Replacements in a nanobody designed against an HTH merR-type domain-containing protein

The target was an HTH merR-type domain-containing protein from Actinomycetes: MRYTSIPPGYLTTELAAHACGVKPATIRDWVRRGLLHRTAGSTRHPLYLLDAVTTAHAAAKPTRPGQRRHPANPT

The starting binder was this nanobody, numbered sequentially along its chain: EVQLVESGGGLVQPGRSLTLSCAASGFTFSISLMGWYRQAPGKQRELVAAISDRGALYADSVKGRFTISRDNAKNSIYLQMNSLRPEDTALYYCAAYVLSGGLHEYWGQGTQVTVSS

Computed backbone of the complex, before any changes:
């Protein structure tokens, strides 16, 4: 994308990682697996819709022990 | 109910500093991504800075001048704006991205920052 700004409702790879509590590599893995597709930006600077990130997060399964997730209520 | 209340905006001269605050309630603050967006007259709203428990992210236009921070005890985020320029003039909005059955985006009402002689 030629724009220098990130509009509302869109997340970069880094922002999506922060919002979901995962590493950027995990977001890139979702893209590689076809669970997530950009709808704006460019190949170098992809932007993802909130709903697309939500869908990918729900479709993704933990792949290894030690991959961190936000914990469930501990009690 | 999610609430975000911005404060700290005002009129300042170029080169001066200003601190914005956003008080949050109605969601788990400590694990949520939060940030500041701004909208200048006639322009699209754009991300300025964001913060989560994993660190902070900045737009290229504000790197080195603005610092985002958070205080979990006060459920608040802050934007320290140094070396202000006229092009920083905008309505500044607090935003939260809450992961609860899906990723949801919430907004405050905005606080005006005007940088002028």
């Amino acid at each position: 994308m030629r724009y220098t700004s990130i509009p509302p409702g869109y997340l970069t790879t880094e922002l999506a990682a922060h919002a979901c509590g995962v590493k950027p590599a995990t977001i890139r893995d979702w893209v590689r697996r076809g669970l997530l597709h950009r709808t704006a930006g460019s190949t170098r600077h992809p932007l993802y819709l909130l709903d697309a990130v939500t869908t990918a997060h729900a479709a993704a399964k933990p792949t290894r022990p030690g991959q961190r997730r936000h914990p469930a209520n501990p009690t | 109910e999610v609430q975000l209340v911005e404060s700290g905006g005002g009129l300042v001269q170029p080169g001066r500093s200003l601190t914005l605050s956003c008080a949050a309630s109605g969601f788990t603050f400590s694990i949520s991504l939060m940030g500041w967006y701004r909208q200048a007259p006639g322009k699209q709203r754009e991300l300025v800075a964001a913060i989560s428990d994993r660190g902070a992210l900045y737009a290229d236009s504000v790197k080195g001048r603005f610092t985002i921070s958070r205080d979990n005890a006060k459920n608040s985020i802050y934007l320290q704006m140094n070396s202000l320029r006229p092009e920083d003039t905008a309505l500044y909005y607090c935003a939260a991205y809450v992961l609860s059955g899906g990723l949801h985006e919430y907004w405050g009402q905005g606080t005006q920052v005007t940088v002028s002689s």

Every structure and binding outcome described here was computed rather than measured.

(1) The replacement A50L, in the binder's CDR2, was predicted to be harmful. The alanine had only grazed target L15, and the leucine packed against it. However, binder L47 and L57 both came away from that same target residue, and binder L47 lost its main-chain hydrogen bond with target I6. The larger side chain seemed to have won its contact by displacing its neighbours, and the parent sequence kept A50.

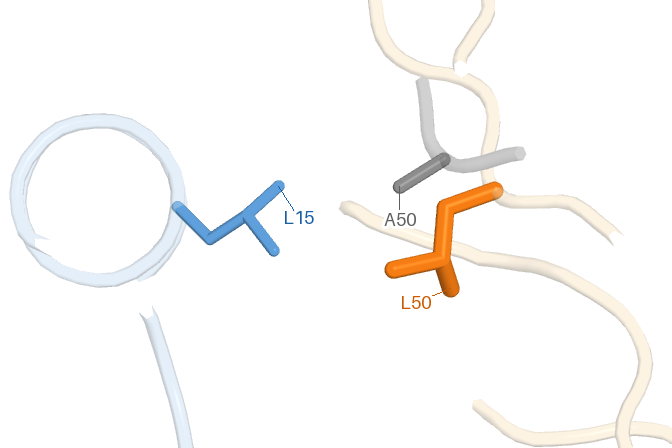
Binder A50L beside target L15, with the old side chain in gray, the new one in orange and the target in blue. In every panel, a dashed line is a polar contact in that particular model; some don't hold up in repeat predictions, and the text doesn't count them.

(2) With L99H, in CDR3, computed binding went down. The leucine had rested against target C20 and H57, whereas the histidine gave up that packing for a hydrogen bond to the backbone of target A19. A polar group must shed water to make such a bond, so the exchange probably did not repay the loss of nonpolar contact.

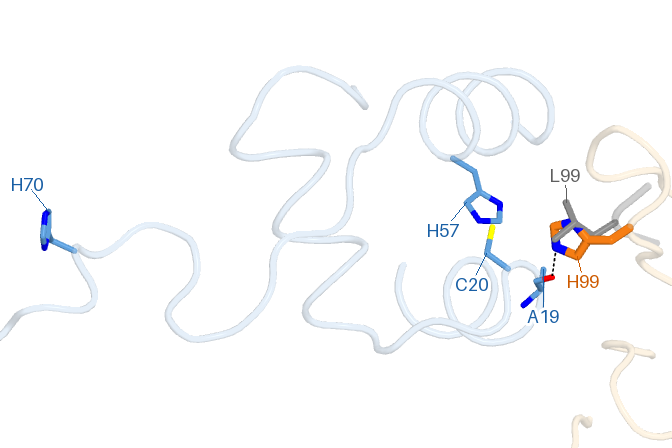
Binder L99H with target A19, C20, H57 and H70.

(3) S32T, in CDR1, was predicted to be helpful, and this mutant became the parent sequence. Neither serine nor threonine made a persistent contact with the target, so the contacts at this position did not explain the gain. Threonine keeps the hydroxyl and adds a methyl branch, which may have steadied the loop next to binder L33.

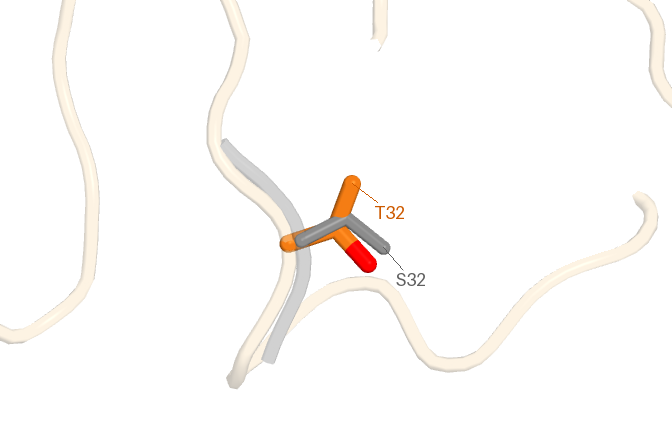
Binder S32T, with no target residue near enough to be drawn.

(4) Computed binding fell with E105S, in CDR3. The glutamate had hydrogen-bonded to the backbone of target G9, while the shorter serine merely brushed target L50. Binder K63 also moved away from the like charge of target R2, but any relief from that was apparently too small to make up for the missing hydrogen bond.

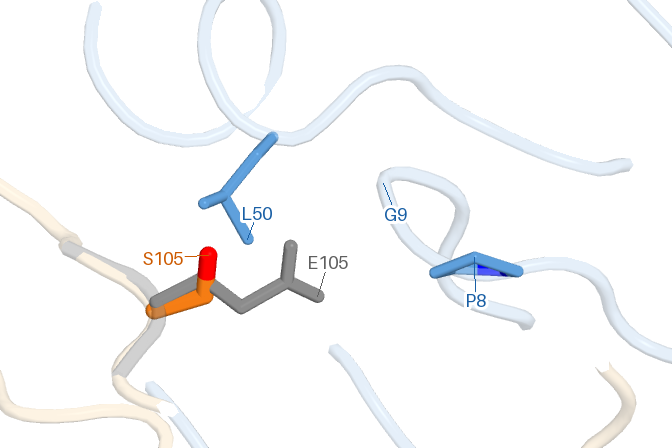
Binder E105S with target P8, G9 and L50.

(5) The CDR2 replacement G55Q sent computed binding sharply down. Glycine had scarcely reached target H18, and glutamine both packed against it and hydrogen-bonded to it. Next door, though, binder R54 lost its hydrogen bonds to the backbone of target G21 and V22, and binder L47 lost its packing on target L15. The new contact appeared to come at the expense of a more valuable arrangement around it.

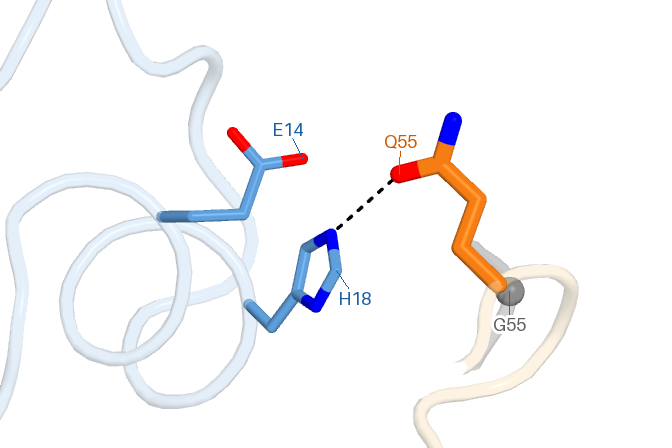
Binder G55Q with target E14 and H18.

(6) R54G, also in CDR2, was predicted to be harmful. The arginine had lain against target G21 and V22, in the loop following a helix, and hydrogen-bonded to their backbone. Glycine kept none of this and made only a glancing contact with target H18. The likely cost was leaving that stretch of target backbone without a partner.

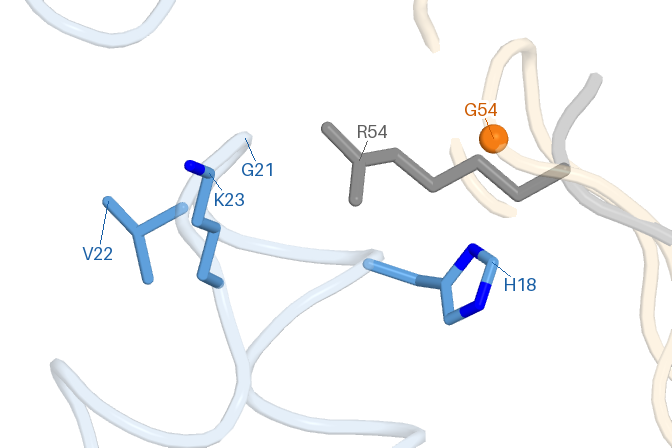
Binder R54G with target H18, G21, V22 and K23.

(7) In the G102N mutant, altered in CDR3, computed binding went down. Asparagine packed against target T54, which the glycine had hardly touched, and binder K63 no longer sat near the like charge of target R2. Neither change accounted for the decline. Glycine allows backbone shapes that are costly for other residues, and the loop may have needed that freedom.

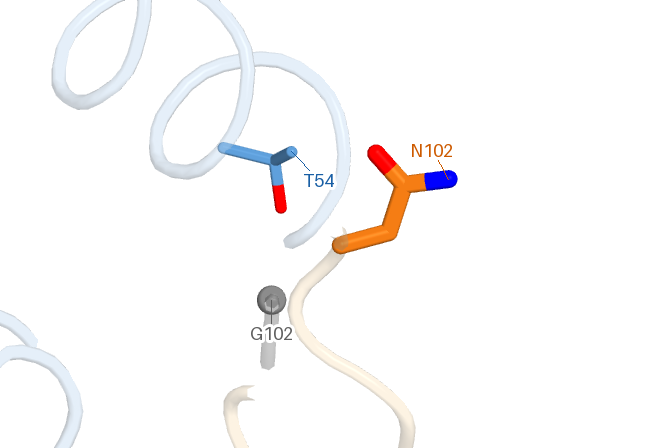
Binder G102N beside target T54.

(8) L33Q, in CDR1, was predicted to be very harmful. The leucine had sat against target L15, H18 and A19, along one face of a helix. With glutamine, the binder could not be placed on the target with any confidence, so there were no reliable new contacts to read. A polar amide was presumably a poor match for this largely nonpolar patch.

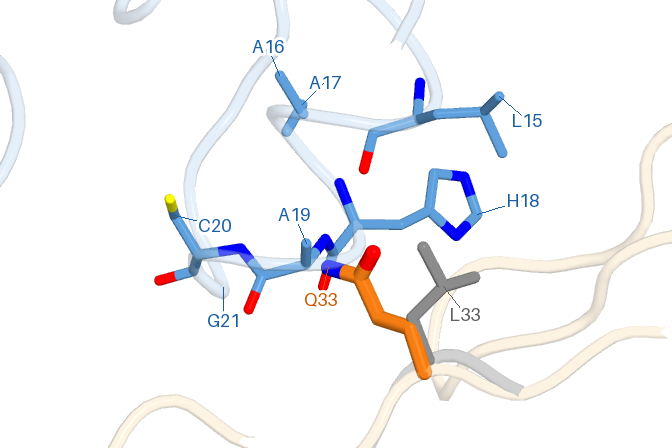
Binder L33Q, with the mutant laid onto the earlier design's pose, beside target L15 through G21.

(9) G55K, in CDR2, lowered computed binding by a large margin. Lysine packed against target H18, where glycine had made only slight contact, but binder R54 lost its hydrogen bonds to the backbone of target G21 and V22, along with its packing on the latter. Glutamine had disturbed the same neighbour. Together, these mutants suggested that a long side chain here, charged or neutral, pulled CDR2 out of its fit with the target loop.

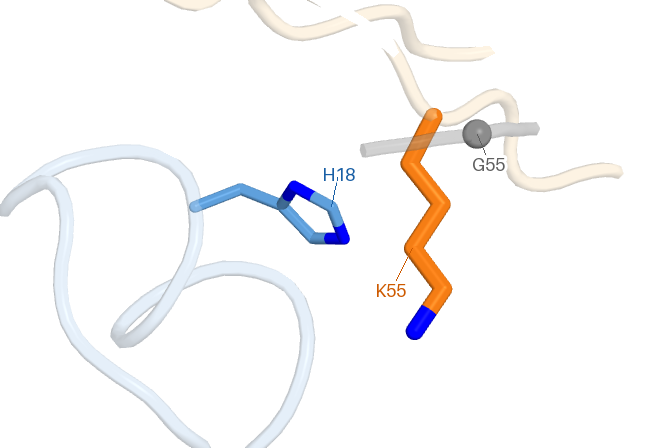
Binder G55K beside target H18.

(10) Computed binding dropped steeply with L103N, in CDR3. The leucine had nestled among target A19, L50 and V53, with its backbone hydrogen-bonded to target T54, while the asparagine held no lasting contact at all. Binder R54 gained packing on target H18, and binder L99 on target A19 and T54, without making up the difference. This nonpolar site between target helices seemed to require a hydrophobic occupant.

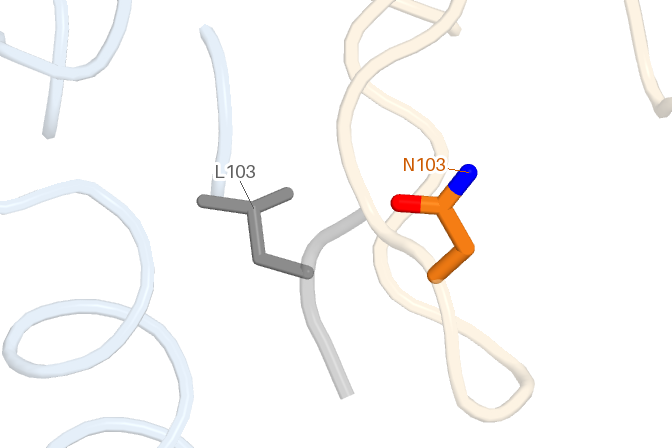
Binder L103N, with the old binder laid onto the new pose and no target residue near enough to be drawn.

(11) The CDR1 replacement L33F was predicted to be strongly harmful. Phenylalanine retained the leucine's contacts with target L15, H18 and A19 and also reached target L11, which binder Y97 ceased to touch. Binder T32 gained packing on target A19, and binder K63 moved away from target R2. These contacts did not readily explain so large a loss, although the ring may have crowded the interface. Taken with L33Q, the result suggested that size and shape mattered here as well as hydrophobicity.

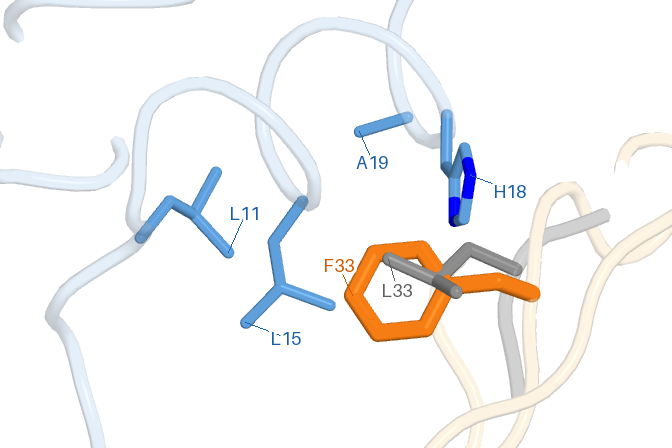
Binder L33F with target L11, L15, H18 and A19.

(12) With Y97R, in CDR3, computed binding went up, and the replacement joined S32T in the parent sequence. Tyrosine had packed against target L11 and L50, whereas arginine lay against target L11 and A19, with no salt bridge in evidence. Binder T32 now packed on target A19 and hydrogen-bonded to its backbone, and the main-chain pairing with target I6 passed from binder L47 to binder R45. Packing was lost between binder L33 and target L15, and between binder Y37 and target P8. The benefit probably came from this wider resettling, which a slender, flexible side chain may have allowed.

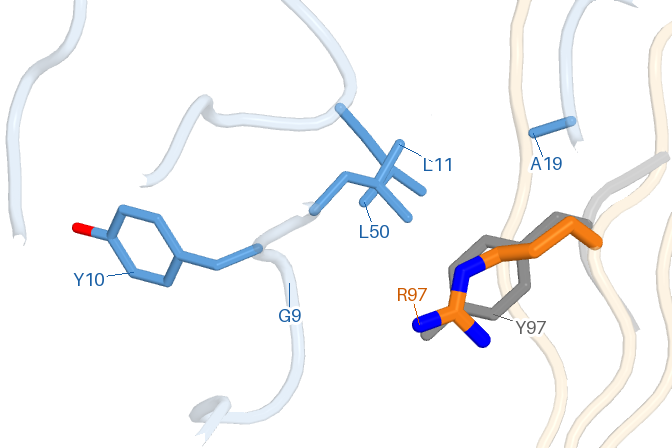
Binder Y97R with target G9, Y10, L11, A19 and L50.

(13) S30P, in CDR1, was predicted to be harmful relative to the new parent sequence. Neither residue was in steady contact with the target, so the interface offered no direct explanation. Proline restricts the backbone and removes an amide hydrogen, which could have distorted the loop carrying binder T32 and L33.

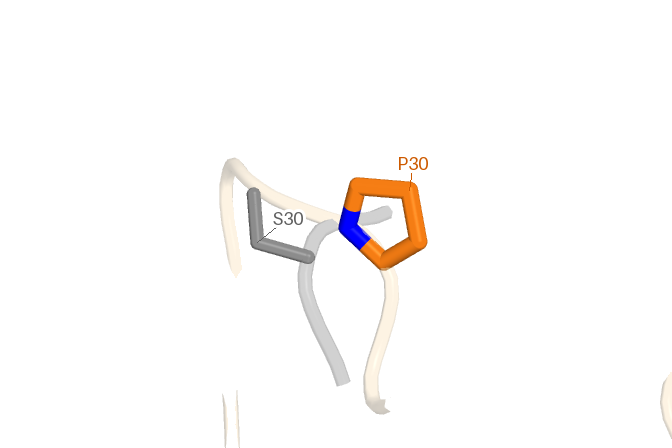
Binder S30P, with no target residue close enough to be shown.

(14) The CDR2 replacement D53S was predicted to be harmless, leaving computed binding about where it had been. Neither aspartate nor serine engaged the target consistently, which suggested that the negative charge here mattered little. As the mutant offered no advantage, the parent sequence kept D53.

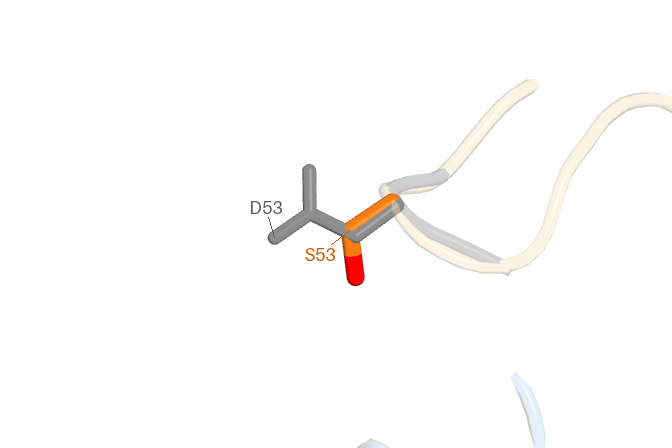
Binder D53S, with no target residue near enough to appear.

(15) When R54G was made in the parent sequence carrying R97, computed binding went far down. Binder R54, in CDR2, had been hydrogen-bonded to the backbone of target V22, and the glycine mutant had no trustworthy placement on the target. The direction matched the earlier R54G mutant, but the penalty was larger. Loss of the hydrogen bond and a looser loop may both have contributed.

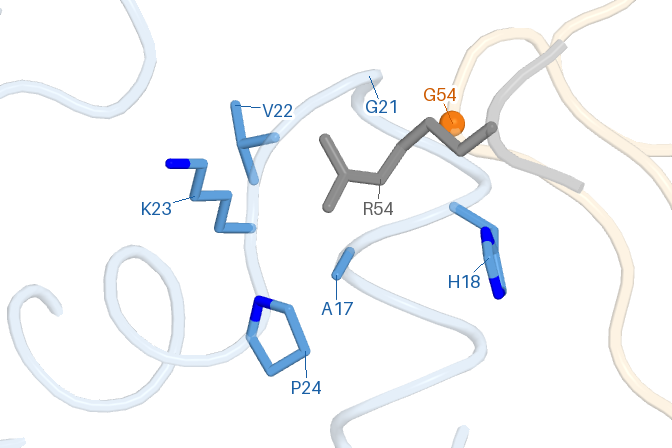
Binder R54G with target A17, H18 and G21 through P24.

(16) L103F, in CDR3, brought computed binding down. Like leucine, phenylalanine packed on target A19 and V53 and kept the hydrogen bond from its backbone to target T54, but it left target L50 and spread over target C20, T54 and H57. Binder L33 regained target L15, while binder R97 lost target A19 and binder L99 lost target C20. The ring seemed to suit the site better than asparagine had, yet to intrude on its CDR3 neighbours.

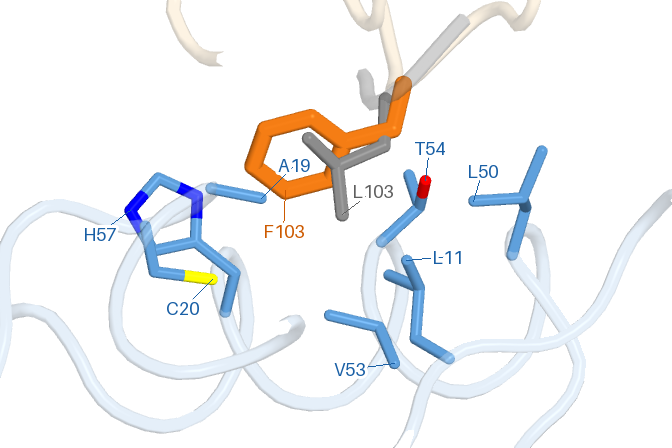
Binder L103F with target L11, A19, C20, L50, V53, T54 and H57.

(17) R54Q, in CDR2, left computed binding essentially unchanged. Glutamine preserved the arginine's hydrogen bond to the backbone of target V22 and also bonded to that of target A17, while binder L33 recovered its packing on target L15. Set against the glycine mutants, this implied that the position needed a side chain able to reach and hydrogen-bond to the target backbone, with positive charge optional. The replacement was not carried forward.

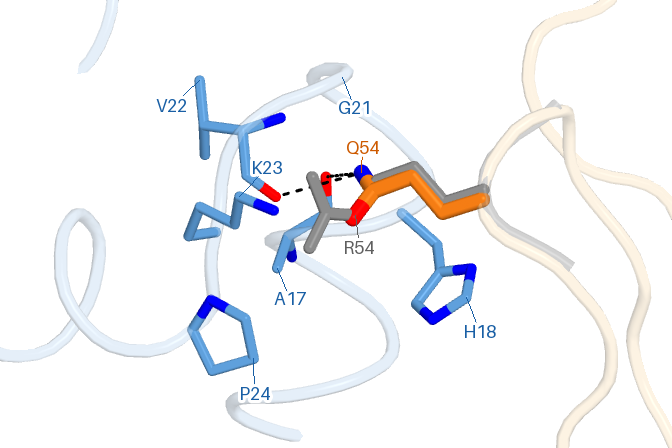
Binder R54Q with target A17, H18 and G21 through P24.

The best design overall carried S32T and Y97R: EVQLVESGGGLVQPGRSLTLSCAASGFTFSITLMGWYRQAPGKQRELVAAISDRGALYADSVKGRFTISRDNAKNSIYLQMNSLRPEDTALYYCAARVLSGGLHEYWGQGTQVTVSS

Its computed binding was far above that of the starting nanobody, and its interface was predicted with confidence.

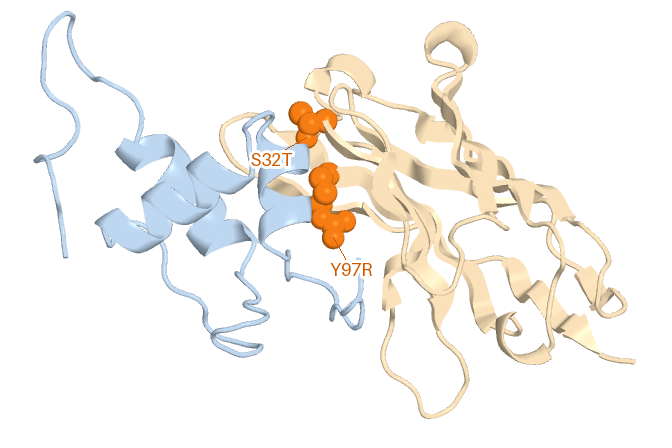
The whole final complex, with the target in pale blue, the binder in pale orange and the side chains from S32T and Y97R as orange spheres.

The predictions favored a binder that met the target's helices with medium-sized aliphatic side chains: L33 against target H18 and A19, L99 against target C20, and L103 among target A19, L50 and V53. Polar replacements lowered computed binding at each of these positions, as did phenylalanine at binder positions 33 and 103. Beside these leucines, arginine was preferred to tyrosine at binder position 97, facing target L11 and A19. Threonine was preferred to serine at binder position 32, even before it came to rest on target A19.

Around that core, the predictions favored polar side chains long enough to hydrogen-bond to the backbone of the target's loops: arginine or glutamine at binder position 54 for target V22, and glutamate at binder position 105 for target G9. Binder S52 and L57 also engaged target H18, while binder Q44 to L47, Y58 to D60 and W107 held the target's N-terminal stretch between M1 and P8, partly through main-chain pairing. Those positions were never varied, so their preferences remained unknown.

The changes to avoid, by these predictions, were polar or aromatic substitutes for the core leucines, much shorter side chains at binder positions 54 and 105, proline at binder position 30, and added bulk at binder A50, G55 and G102. Larger residues at those small positions gained contacts of their own, yet computed binding went down each time, often as a neighbour lost its hold on the target.